Computed heavy- and light-chain mutations against the Ahrensia ribonuclease P protein

The target is the protein component of ribonuclease P from Ahrensia, possibly one domain of it. In bacteria this small basic protein partners the RNA that trims transfer RNA precursors. The binder is an antibody Fv, one heavy and one light variable domain. Both the structures and the binding effects described here were computed, not measured. Residues are numbered sequentially along each chain shown.

Target sequence: MMRKRAEFLSARNGVRATAKALRCEAQIVGENRDHPRIGFTVTKKNGNAVKRNRIKRRMRAAIQSAKNLKMRDGNNYVFIAKPNALTVPFVTLQSDIADLIRKSHKRLDVRPAAHNAKPDV

Starting binder, heavy then light: VH: EVQLVESGGGLVQPGGSLRLSCAASGFTSYLYPVHWVRKAPGKGLEWVARISGNDGTTRYADSVKGRFTISADTSKNTAYLQMNSLRAEDTAVYYCSRQDLLLYYYMYYWGQGTLVTVSS VL: DIQMTQSPSSLSASVGDRVTITCRASQDVEDEVAWYQEKPGKAPKLLIYSASNLESGVPSRFSGSRSGTDFTLTISSLQPEDFATYYCQQYFSRPRTFGQGTKVEIK

The site combines the target's first residues, a polar loop from Glu31 to Pro36, the strand holding Arg37, Ile38 and Phe40, the helix holding Arg60, Ile63 and Gln64, and a loop running to Asp73. It offers basic side chains, a greasy patch and two acids, Asp34 and Asp73. In the starting model, heavy Leu103 covered the greasy patch, heavy Arg50 paired with both acids, and light Glu30 and Glu32 paired with target Arg37.

The first step put isoleucine in place of heavy Tyr30, asparagine in place of heavy Tyr104, and serine in place of both light Glu30 and light Arg96. Heavy Tyr30 had no steady contact and heavy Tyr104 only brushed target Gln64. Light Glu30 formed a salt bridge with target Arg37, though near the like-charged Glu7, and light Arg96 paired with target Asp34. Predicted binding was far weaker, and the start remained the incumbent. The model gave no dependable placement for the replacements; a likely factor is that serine cannot supply either lost charge.

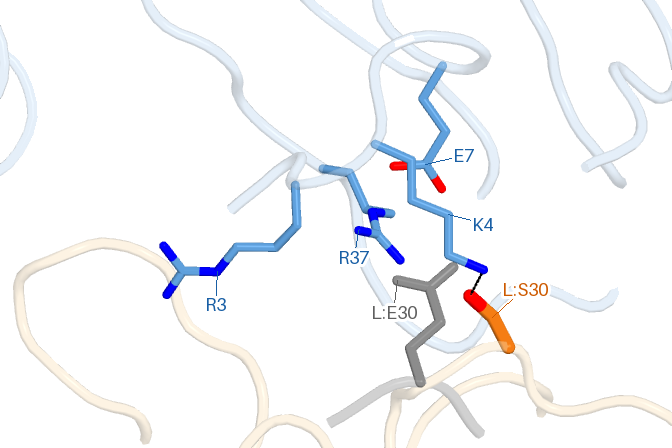
Serine in place of light Glu30, near target Arg3, Lys4, Glu7 and Arg37; the old side chain is gray, the new one orange and the target's residues blue. Only one of the repeated predictions is pictured each time, with dashes for its possible hydrogen bonds; a bond that most other predictions lack is treated as absent in the text.

The next step put tyrosine in place of heavy Pro33, glycine in place of heavy Asn54 and leucine in place of light Ser93. Heavy Pro33 had touched nothing steadily; heavy Asn54 hydrogen-bonded to the backbone of target Leu69 and packed against Lys70; light Ser93 hydrogen-bonded to the backbone of Asn32. The triple mutant was expected to be a much stronger binder, and all three mutations were carried forward. Heavy Tyr33 now hydrogen-bonded to target Asp73, heavy Gly54 made a backbone pair with Asn68, and light Leu93 lay against Asn32 and Arg33. The binder also shifted, bringing heavy Tyr30 onto Gln64 and Ser65, so the gain probably reflects the whole rearrangement.

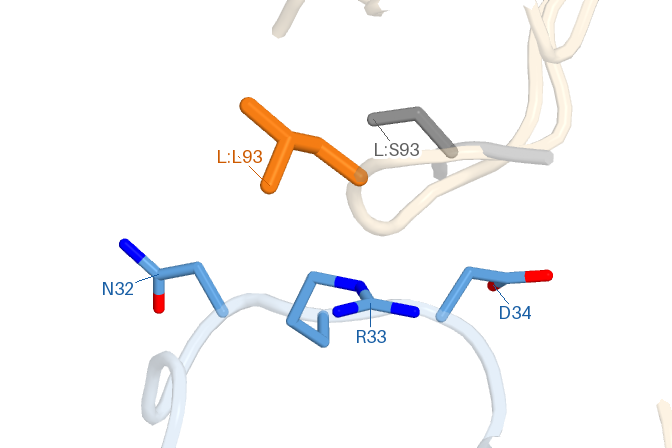
Leucine in place of light Ser93, near target Asn32, Arg33 and Asp34.

On this new incumbent, histidine replaced heavy Arg59, aspartate heavy Leu102, glutamate heavy Tyr105 and tryptophan light Phe92. Heavy Arg59 had a salt bridge with target Asp73. Heavy Leu102 now filled the greasy patch around Ile38, Phe40 and Ile63, while heavy Tyr105 packed on Met1, His35 and Arg37 and hydrogen-bonded to the backbone of Met1 and Met2. Light Phe92 packed on Arg33 and paired with Asp34 through backbone. Predicted binding fell sharply, and the incumbent stayed. No trustworthy arrangement emerged for the new residues; a charged aspartate in a greasy pocket is one plausible cause.

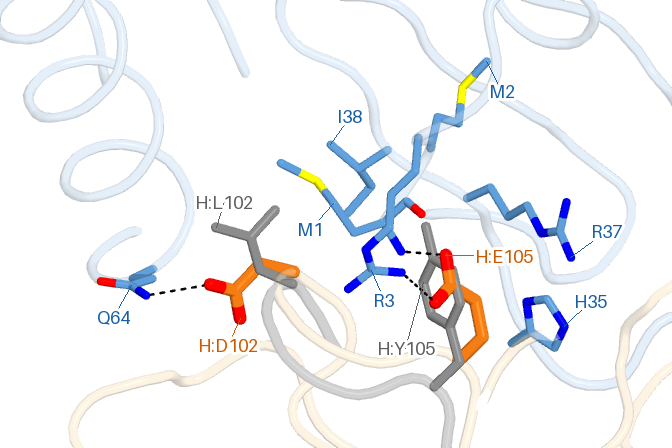
Glutamate in place of heavy Tyr105 and aspartate in place of heavy Leu102, near target Met1, Arg37, Ile38 and Gln64.

Another step introduced tryptophan for heavy Tyr30, glycine for heavy Leu31, leucine for heavy Arg50 and threonine for heavy Tyr105. The incumbent's Tyr30 paired with target Gln64 through backbone and packed on Ser65 and Lys67; Leu31 packed on Ile63; Arg50 bridged to Asp34 and Asp73; Tyr105 held the Met1 to Arg37 region as before. This variant was expected to be a much weaker binder, so the incumbent was kept. The binder moved, the first three replacements lost steady contact, and heavy Thr105 kept only His35. Leucine's lack of charge opposite two acids may have contributed.

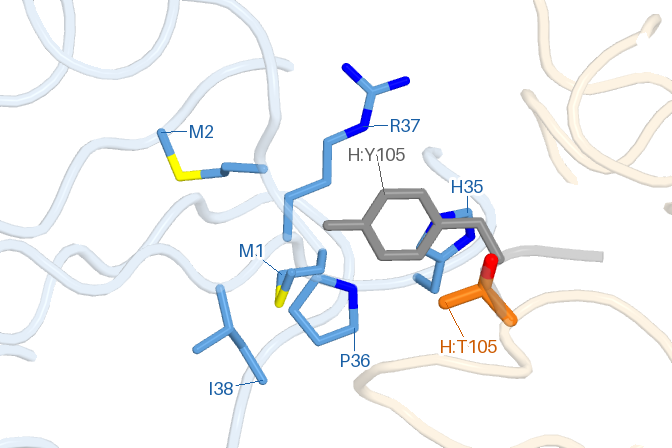
Threonine in place of heavy Tyr105, near target Met1, Met2, His35, Pro36, Arg37 and Ile38.

Next came tyrosine for heavy Ser29, which packed on target Gln64; alanine for heavy Gly54, with its backbone pair to Asn68; aspartate for heavy Tyr105; and tyrosine for light Leu93, which packed on Asn32 and Arg33. Again the model predicted much weaker binding, and nothing was adopted. Yet heavy Asp105 gained salt bridges with target Arg3 and Arg37 and a hydrogen bond to His35, while the other three kept much of their contact. The contact list does not explain the size of the drop; losing the broad aromatic ring at 105 may matter more than the added charge pairs.

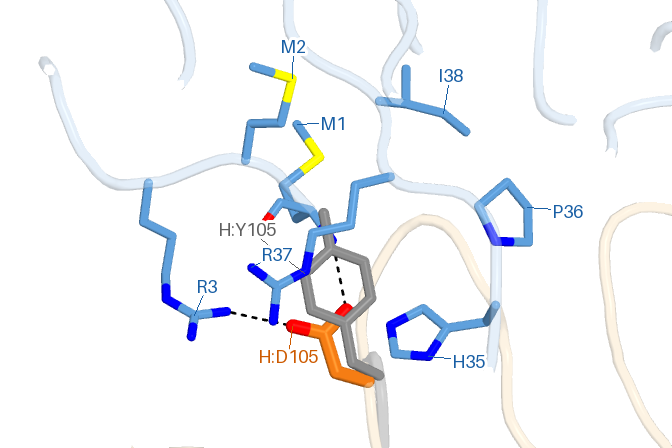
Aspartate in place of heavy Tyr105, near target Met1, Arg3, His35 and Arg37.

The following step placed tyrosine at heavy Arg50, arginine at heavy Asp100, glutamate at light Asp31 and asparagine at light Glu32. Heavy Asp100 had hydrogen-bonded to target Gln64, light Asp31 had bridged to Lys4, and light Glu32 had bridged to Arg37 and hydrogen-bonded to His35. Predicted binding was again far weaker, leaving the incumbent in place. Heavy Tyr50 still hydrogen-bonded to Asp73 and to the backbone of Asp34, but heavy Arg100 found no steady partner, and light Glu31 and Asn32 made only glancing contact. The shared thread is probably lost charge pairing, in a binder that had also shifted.

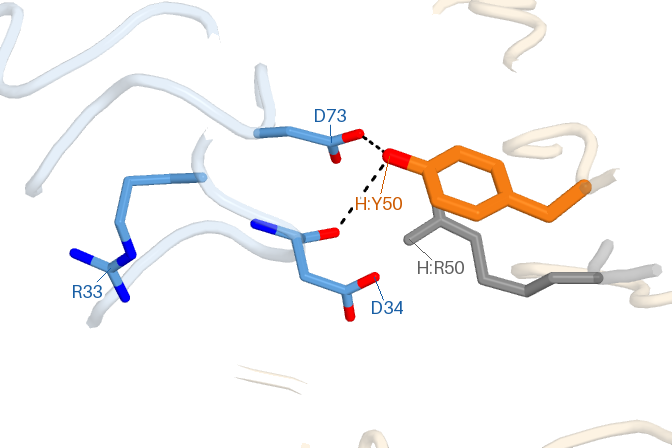
Tyrosine in place of heavy Arg50, near target Arg33, Asp34 and Asp73.

Isoleucine then replaced heavy Leu31, methionine heavy Val34, aspartate heavy Leu103 and asparagine light Phe92. Leu31 packed on target Ile63, Val34 touched nothing, and Leu103 only grazed Met1 and Gln64. Light Phe92 packed on Arg33 and paired with Asp34 through backbone. Predicted binding was stronger, and all four mutations joined the incumbent. Heavy Ile31 now reached Ile63, Leu69 and Met71, heavy Asp103 formed a salt bridge with Arg60, and light Asn92 kept the backbone pair while losing the packing. Heavy Met34 still touched nothing. The better greasy fit and the added charge pair are the likeliest contributors, though they were not separated.

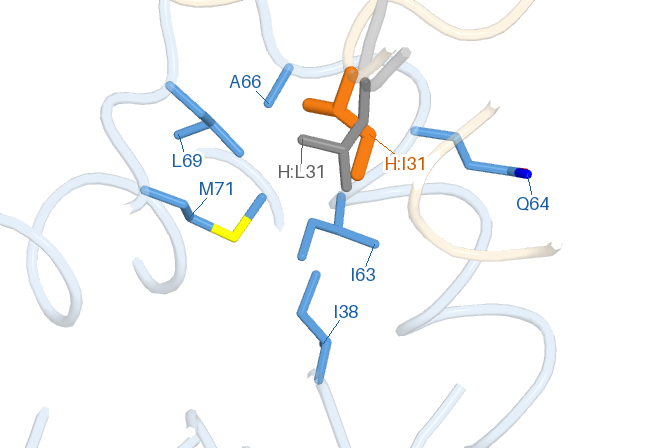
Isoleucine in place of heavy Leu31, near target Ile38, Ile63, Leu69 and Met71.

From this updated incumbent, glutamine replaced heavy Ser29, tyrosine heavy Gln99 and tyrosine light Asn53. Ser29 packed on target Gln64, while Gln99 and light Asn53 merely skirted His35 and Arg3. The result was expected to be a weaker binder, and it was set aside. All three sites looked much as before; heavy Tyr105 lost one hydrogen bond, to the backbone of Met2. That is thin evidence, and the contacts leave the decline largely unexplained.

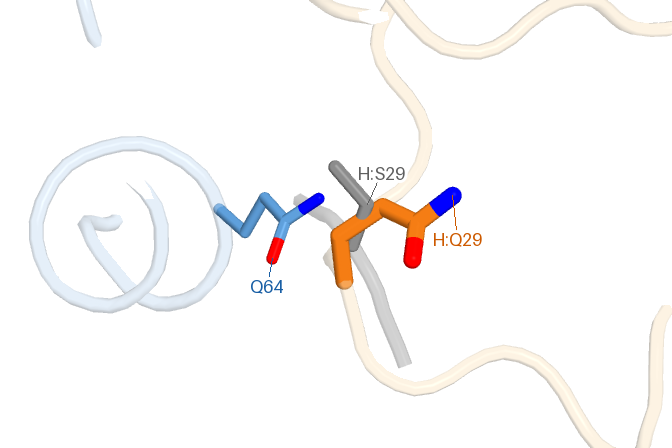
Glutamine in place of heavy Ser29, near target Gln64.

Asparagine for heavy Ser29, valine for heavy Tyr30 and leucine for light Tyr91 followed. Heavy Tyr30 still held target Gln64 through backbone and packed on Ser65 and Lys67; light Tyr91 made a backbone hydrogen bond to His35. Predicted binding was weaker, so the incumbent stood. Heavy Val30 kept the backbone pair and Ser65 but lost Lys67, light Leu91 lost its hydrogen bond, and heavy Ile31 let go of Ile63 and Met71. Valine's smaller surface may be part of the reason.

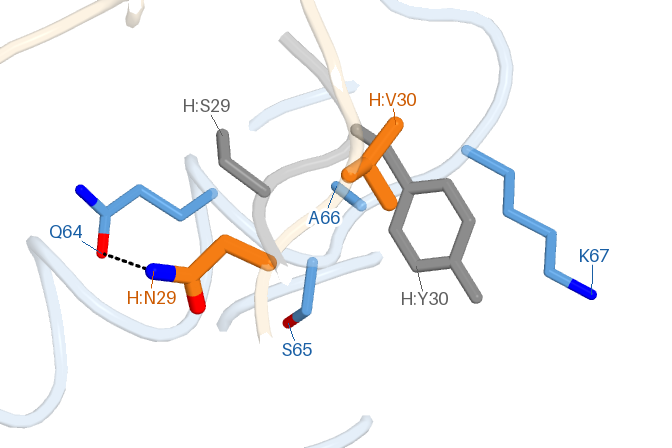
Valine in place of heavy Tyr30 and asparagine in place of heavy Ser29, near target Gln64, Ser65, Ala66 and Lys67.

One step put tyrosine at heavy Gly54, serine at heavy Asp55, glycine at light Asp31 and aspartate at light Tyr91. Gly54 now just skimmed target Asn68 and Leu69, Asp55 packed on Lys70, light Asp31 bridged to Lys4, and light Tyr91 kept its backbone bond to His35. The model expected a weaker binder, and the incumbent was retained. Heavy Tyr54 did pack on Pro36, Leu69 and Met71, and light Asp91 preserved the backbone bond. Light Gly31, however, touched nothing, so the missing charge opposite Lys4 may have outweighed the added aromatic contact.

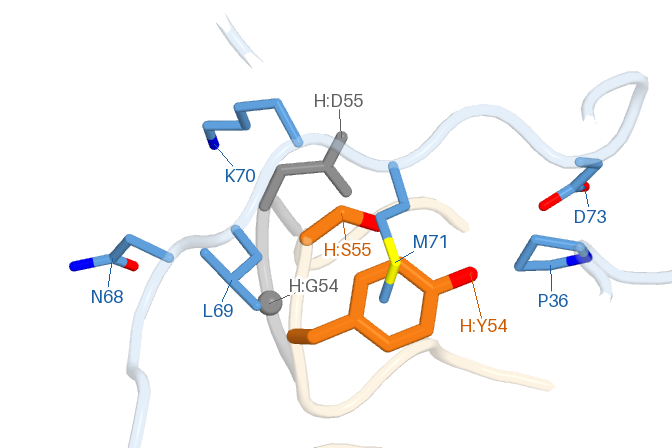
Tyrosine in place of heavy Gly54 and serine in place of heavy Asp55, near target Pro36, Leu69, Lys70 and Met71.

Tyrosine at heavy Gly54 appeared again, now with arginine for heavy Ser29 and methionine for light Arg94. That light arginine hydrogen-bonded to the backbone of target Glu31, paired with Asn32 through backbone and packed on Asn32 and Asp34. Predicted binding dropped a long way, and the incumbent held. Heavy Tyr54 packed on Leu69 and Met71 and heavy Arg29 stayed on Gln64. Light Met94 kept backbone bonding to Asn32 but lost the one to Glu31, which an uncharged, greasy side chain is poorly suited to replace.

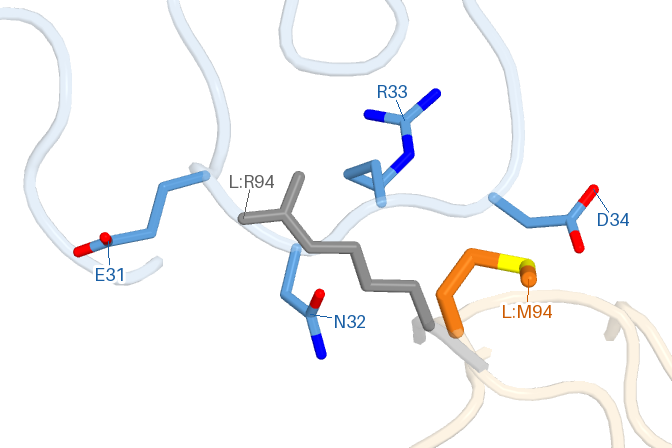
Methionine in place of light Arg94, near target Glu31, Asn32, Arg33 and Asp34.

Phenylalanine was next tried for heavy Tyr30, arginine for heavy Tyr33, proline for heavy Leu102 and isoleucine for light Asp31. Tyr33 packed on target His35 and Pro36 and hydrogen-bonded to Asp73; Leu102 filled the greasy patch and paired with Met1 through backbone. This combination had weaker predicted binding and was not kept. Heavy Arg33 did bridge to Asp73, and light Ile31 packed on Arg3, but heavy Phe30 lost its main contacts. Heavy Pro102 gave up Ile38, Phe40 and the Met1 pair, perhaps because proline offers less greasy surface and is poorly suited to backbone hydrogen bonding.

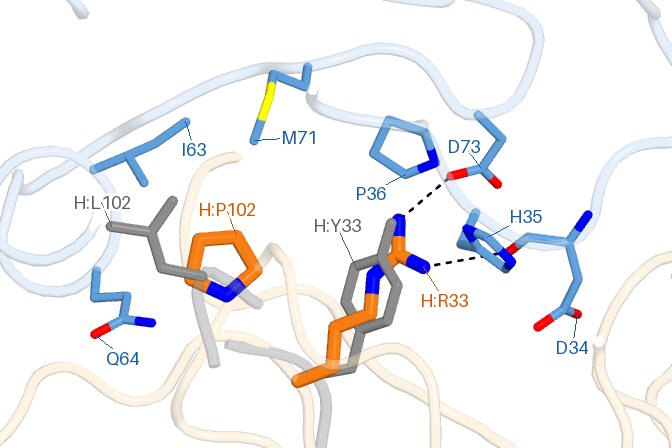
Proline in place of heavy Leu102 and arginine in place of heavy Tyr33, with the old binder laid onto the new pose, near target Asp34, Ile63, Gln64 and Asp73.

Tryptophan was then placed at heavy Gly54 and at light Tyr49, a framework residue without steady contact, with tyrosine at light Arg94. The model again favored the incumbent, predicting weaker binding for the variant. Heavy Trp54 packed on target Pro36 and Met71 and hydrogen-bonded to the backbone of Met71, while light Trp49 barely met Arg3. Light Tyr94 kept only the backbone pair with Asn32, so lost arginine contacts may have offset what tryptophan gained.

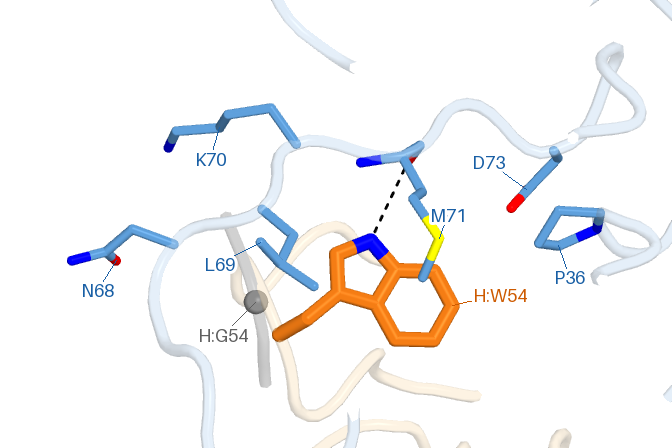
Tryptophan in place of heavy Gly54, near target Pro36, Asn68, Lys70 and Met71.

Proline replaced both heavy Arg50 and heavy Leu101, and histidine replaced heavy Tyr105. Arg50 now bridged to target Asp73 and hydrogen-bonded to the backbone of Asp34, Leu101 packed on Pro36, and Tyr105 also hydrogen-bonded to the backbone of Ile38. A much weaker binder was expected, and the incumbent survived. The binder shifted; heavy Pro50 and His105 had no steady contact, and Pro101 moved to Gln64. Uncharged proline cannot replace arginine's pairing with Asp73, a probable part of the loss.

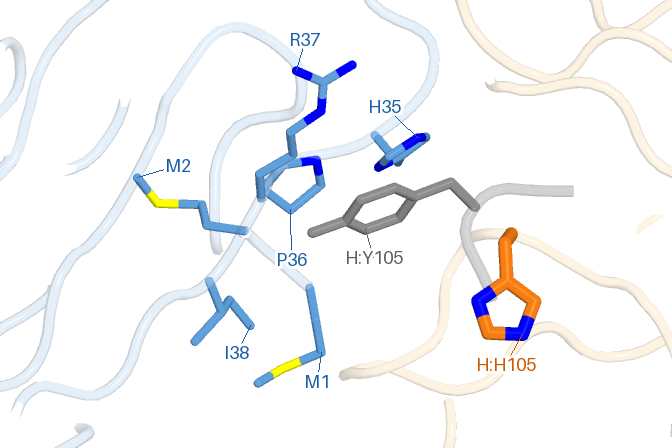
Histidine in place of heavy Tyr105, near target Met1, Met2, His35, Pro36, Arg37 and Ile38.

Lysine for heavy Tyr30, threonine for heavy Asp55 and serine for light Leu93 made up another step; the leucine had been packing on target Asn32. Predicted binding was weaker, and the incumbent was unchanged. Heavy Lys30 kept Gln64 and Ser65 but sat near Lys67, heavy Thr55 still packed on Lys70, and light Ser93 scarcely touched the target. Repulsion between the two lysines is a reasonable suspect.

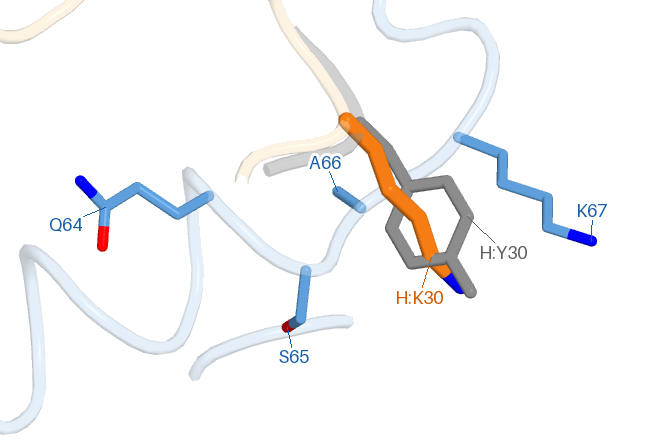
Lysine in place of heavy Tyr30, near target Gln64, Ser65, Ala66 and Lys67.

Aspartate was also tried for heavy Tyr30, alongside asparagine for heavy Tyr105, tyrosine for light Leu93 and asparagine for light Arg94. The outcome was a weaker expected binder, and the incumbent remained. Heavy Asp30 kept only its backbone pair with target Gln64, heavy Asn105 lost all steady contact, light Tyr93 still packed on Asn32, and light Asn94 held Asn32 through backbone alone. Small polar side chains probably could not replace the reach of tyrosine and arginine.

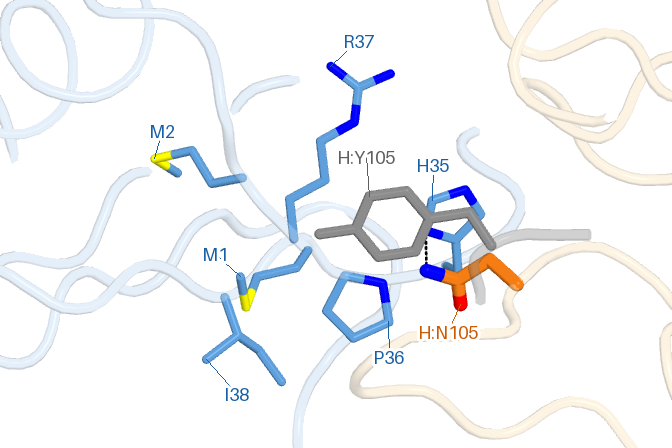
Asparagine in place of heavy Tyr105, near target Met1, Met2, His35, Pro36, Arg37 and Ile38.

The best design overall was therefore the incumbent set by the step that brought in heavy Ile31 and Asp103. It differs from the start by heavy Ile31, Tyr33, Met34, Gly54 and Asp103 and light Asn92 and Leu93, and its predicted binding is far stronger than the start's.

Final binder, heavy then light: VH: EVQLVESGGGLVQPGGSLRLSCAASGFTSYIYYMHWVRKAPGKGLEWVARISGGDGTTRYADSVKGRFTISADTSKNTAYLQMNSLRAEDTAVYYCSRQDLLDYYYMYYWGQGTLVTVSS VL: DIQMTQSPSSLSASVGDRVTITCRASQDVEDEVAWYQEKPGKAPKLLIYSASNLESGVPSRFSGSRSGTDFTLTISSLQPEDFATYYCQQYNLRPRTFGQGTKVEIK

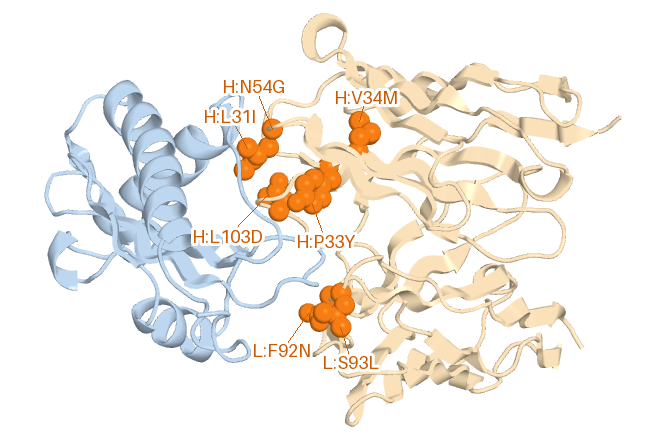
The whole final complex, with the target pale blue, the binder pale orange and the side chains that differ from the start as orange spheres.

For this target, the predictions favor a binder that fills the greasy patch and answers the surrounding charges. Heavy 102 suits leucine, against Ile38, Phe40 and Ile63; aspartate and proline there both came with losses. Heavy 31 suits isoleucine, near Ile63, Leu69 and Met71. Heavy 105 favors tyrosine: glutamate, threonine, aspartate, histidine and asparagine all appeared in weaker predicted variants, even when aspartate formed salt bridges. Heavy 30 also favors tyrosine, and heavy 33 favored it over proline and arginine in the combinations tried.

Charge should be matched to its partner. Arginine is favored at heavy 50, facing Asp34 and Asp73, and at light 94 and 96, near Asp34. Acids are favored at light 30 and 32 for Arg37, at light 31 for Lys4 and at heavy 103 for Arg60. Glycine at heavy 54 did better in company than alanine, tyrosine or tryptophan, although the aromatic ones touched more of the target. What to avoid, then, is acid in the greasy patch, lysine beside Lys67, and trading a charge pair for extra contact area. Because every step combined mutations, these are preferences of position and context, not proven effects of single residues.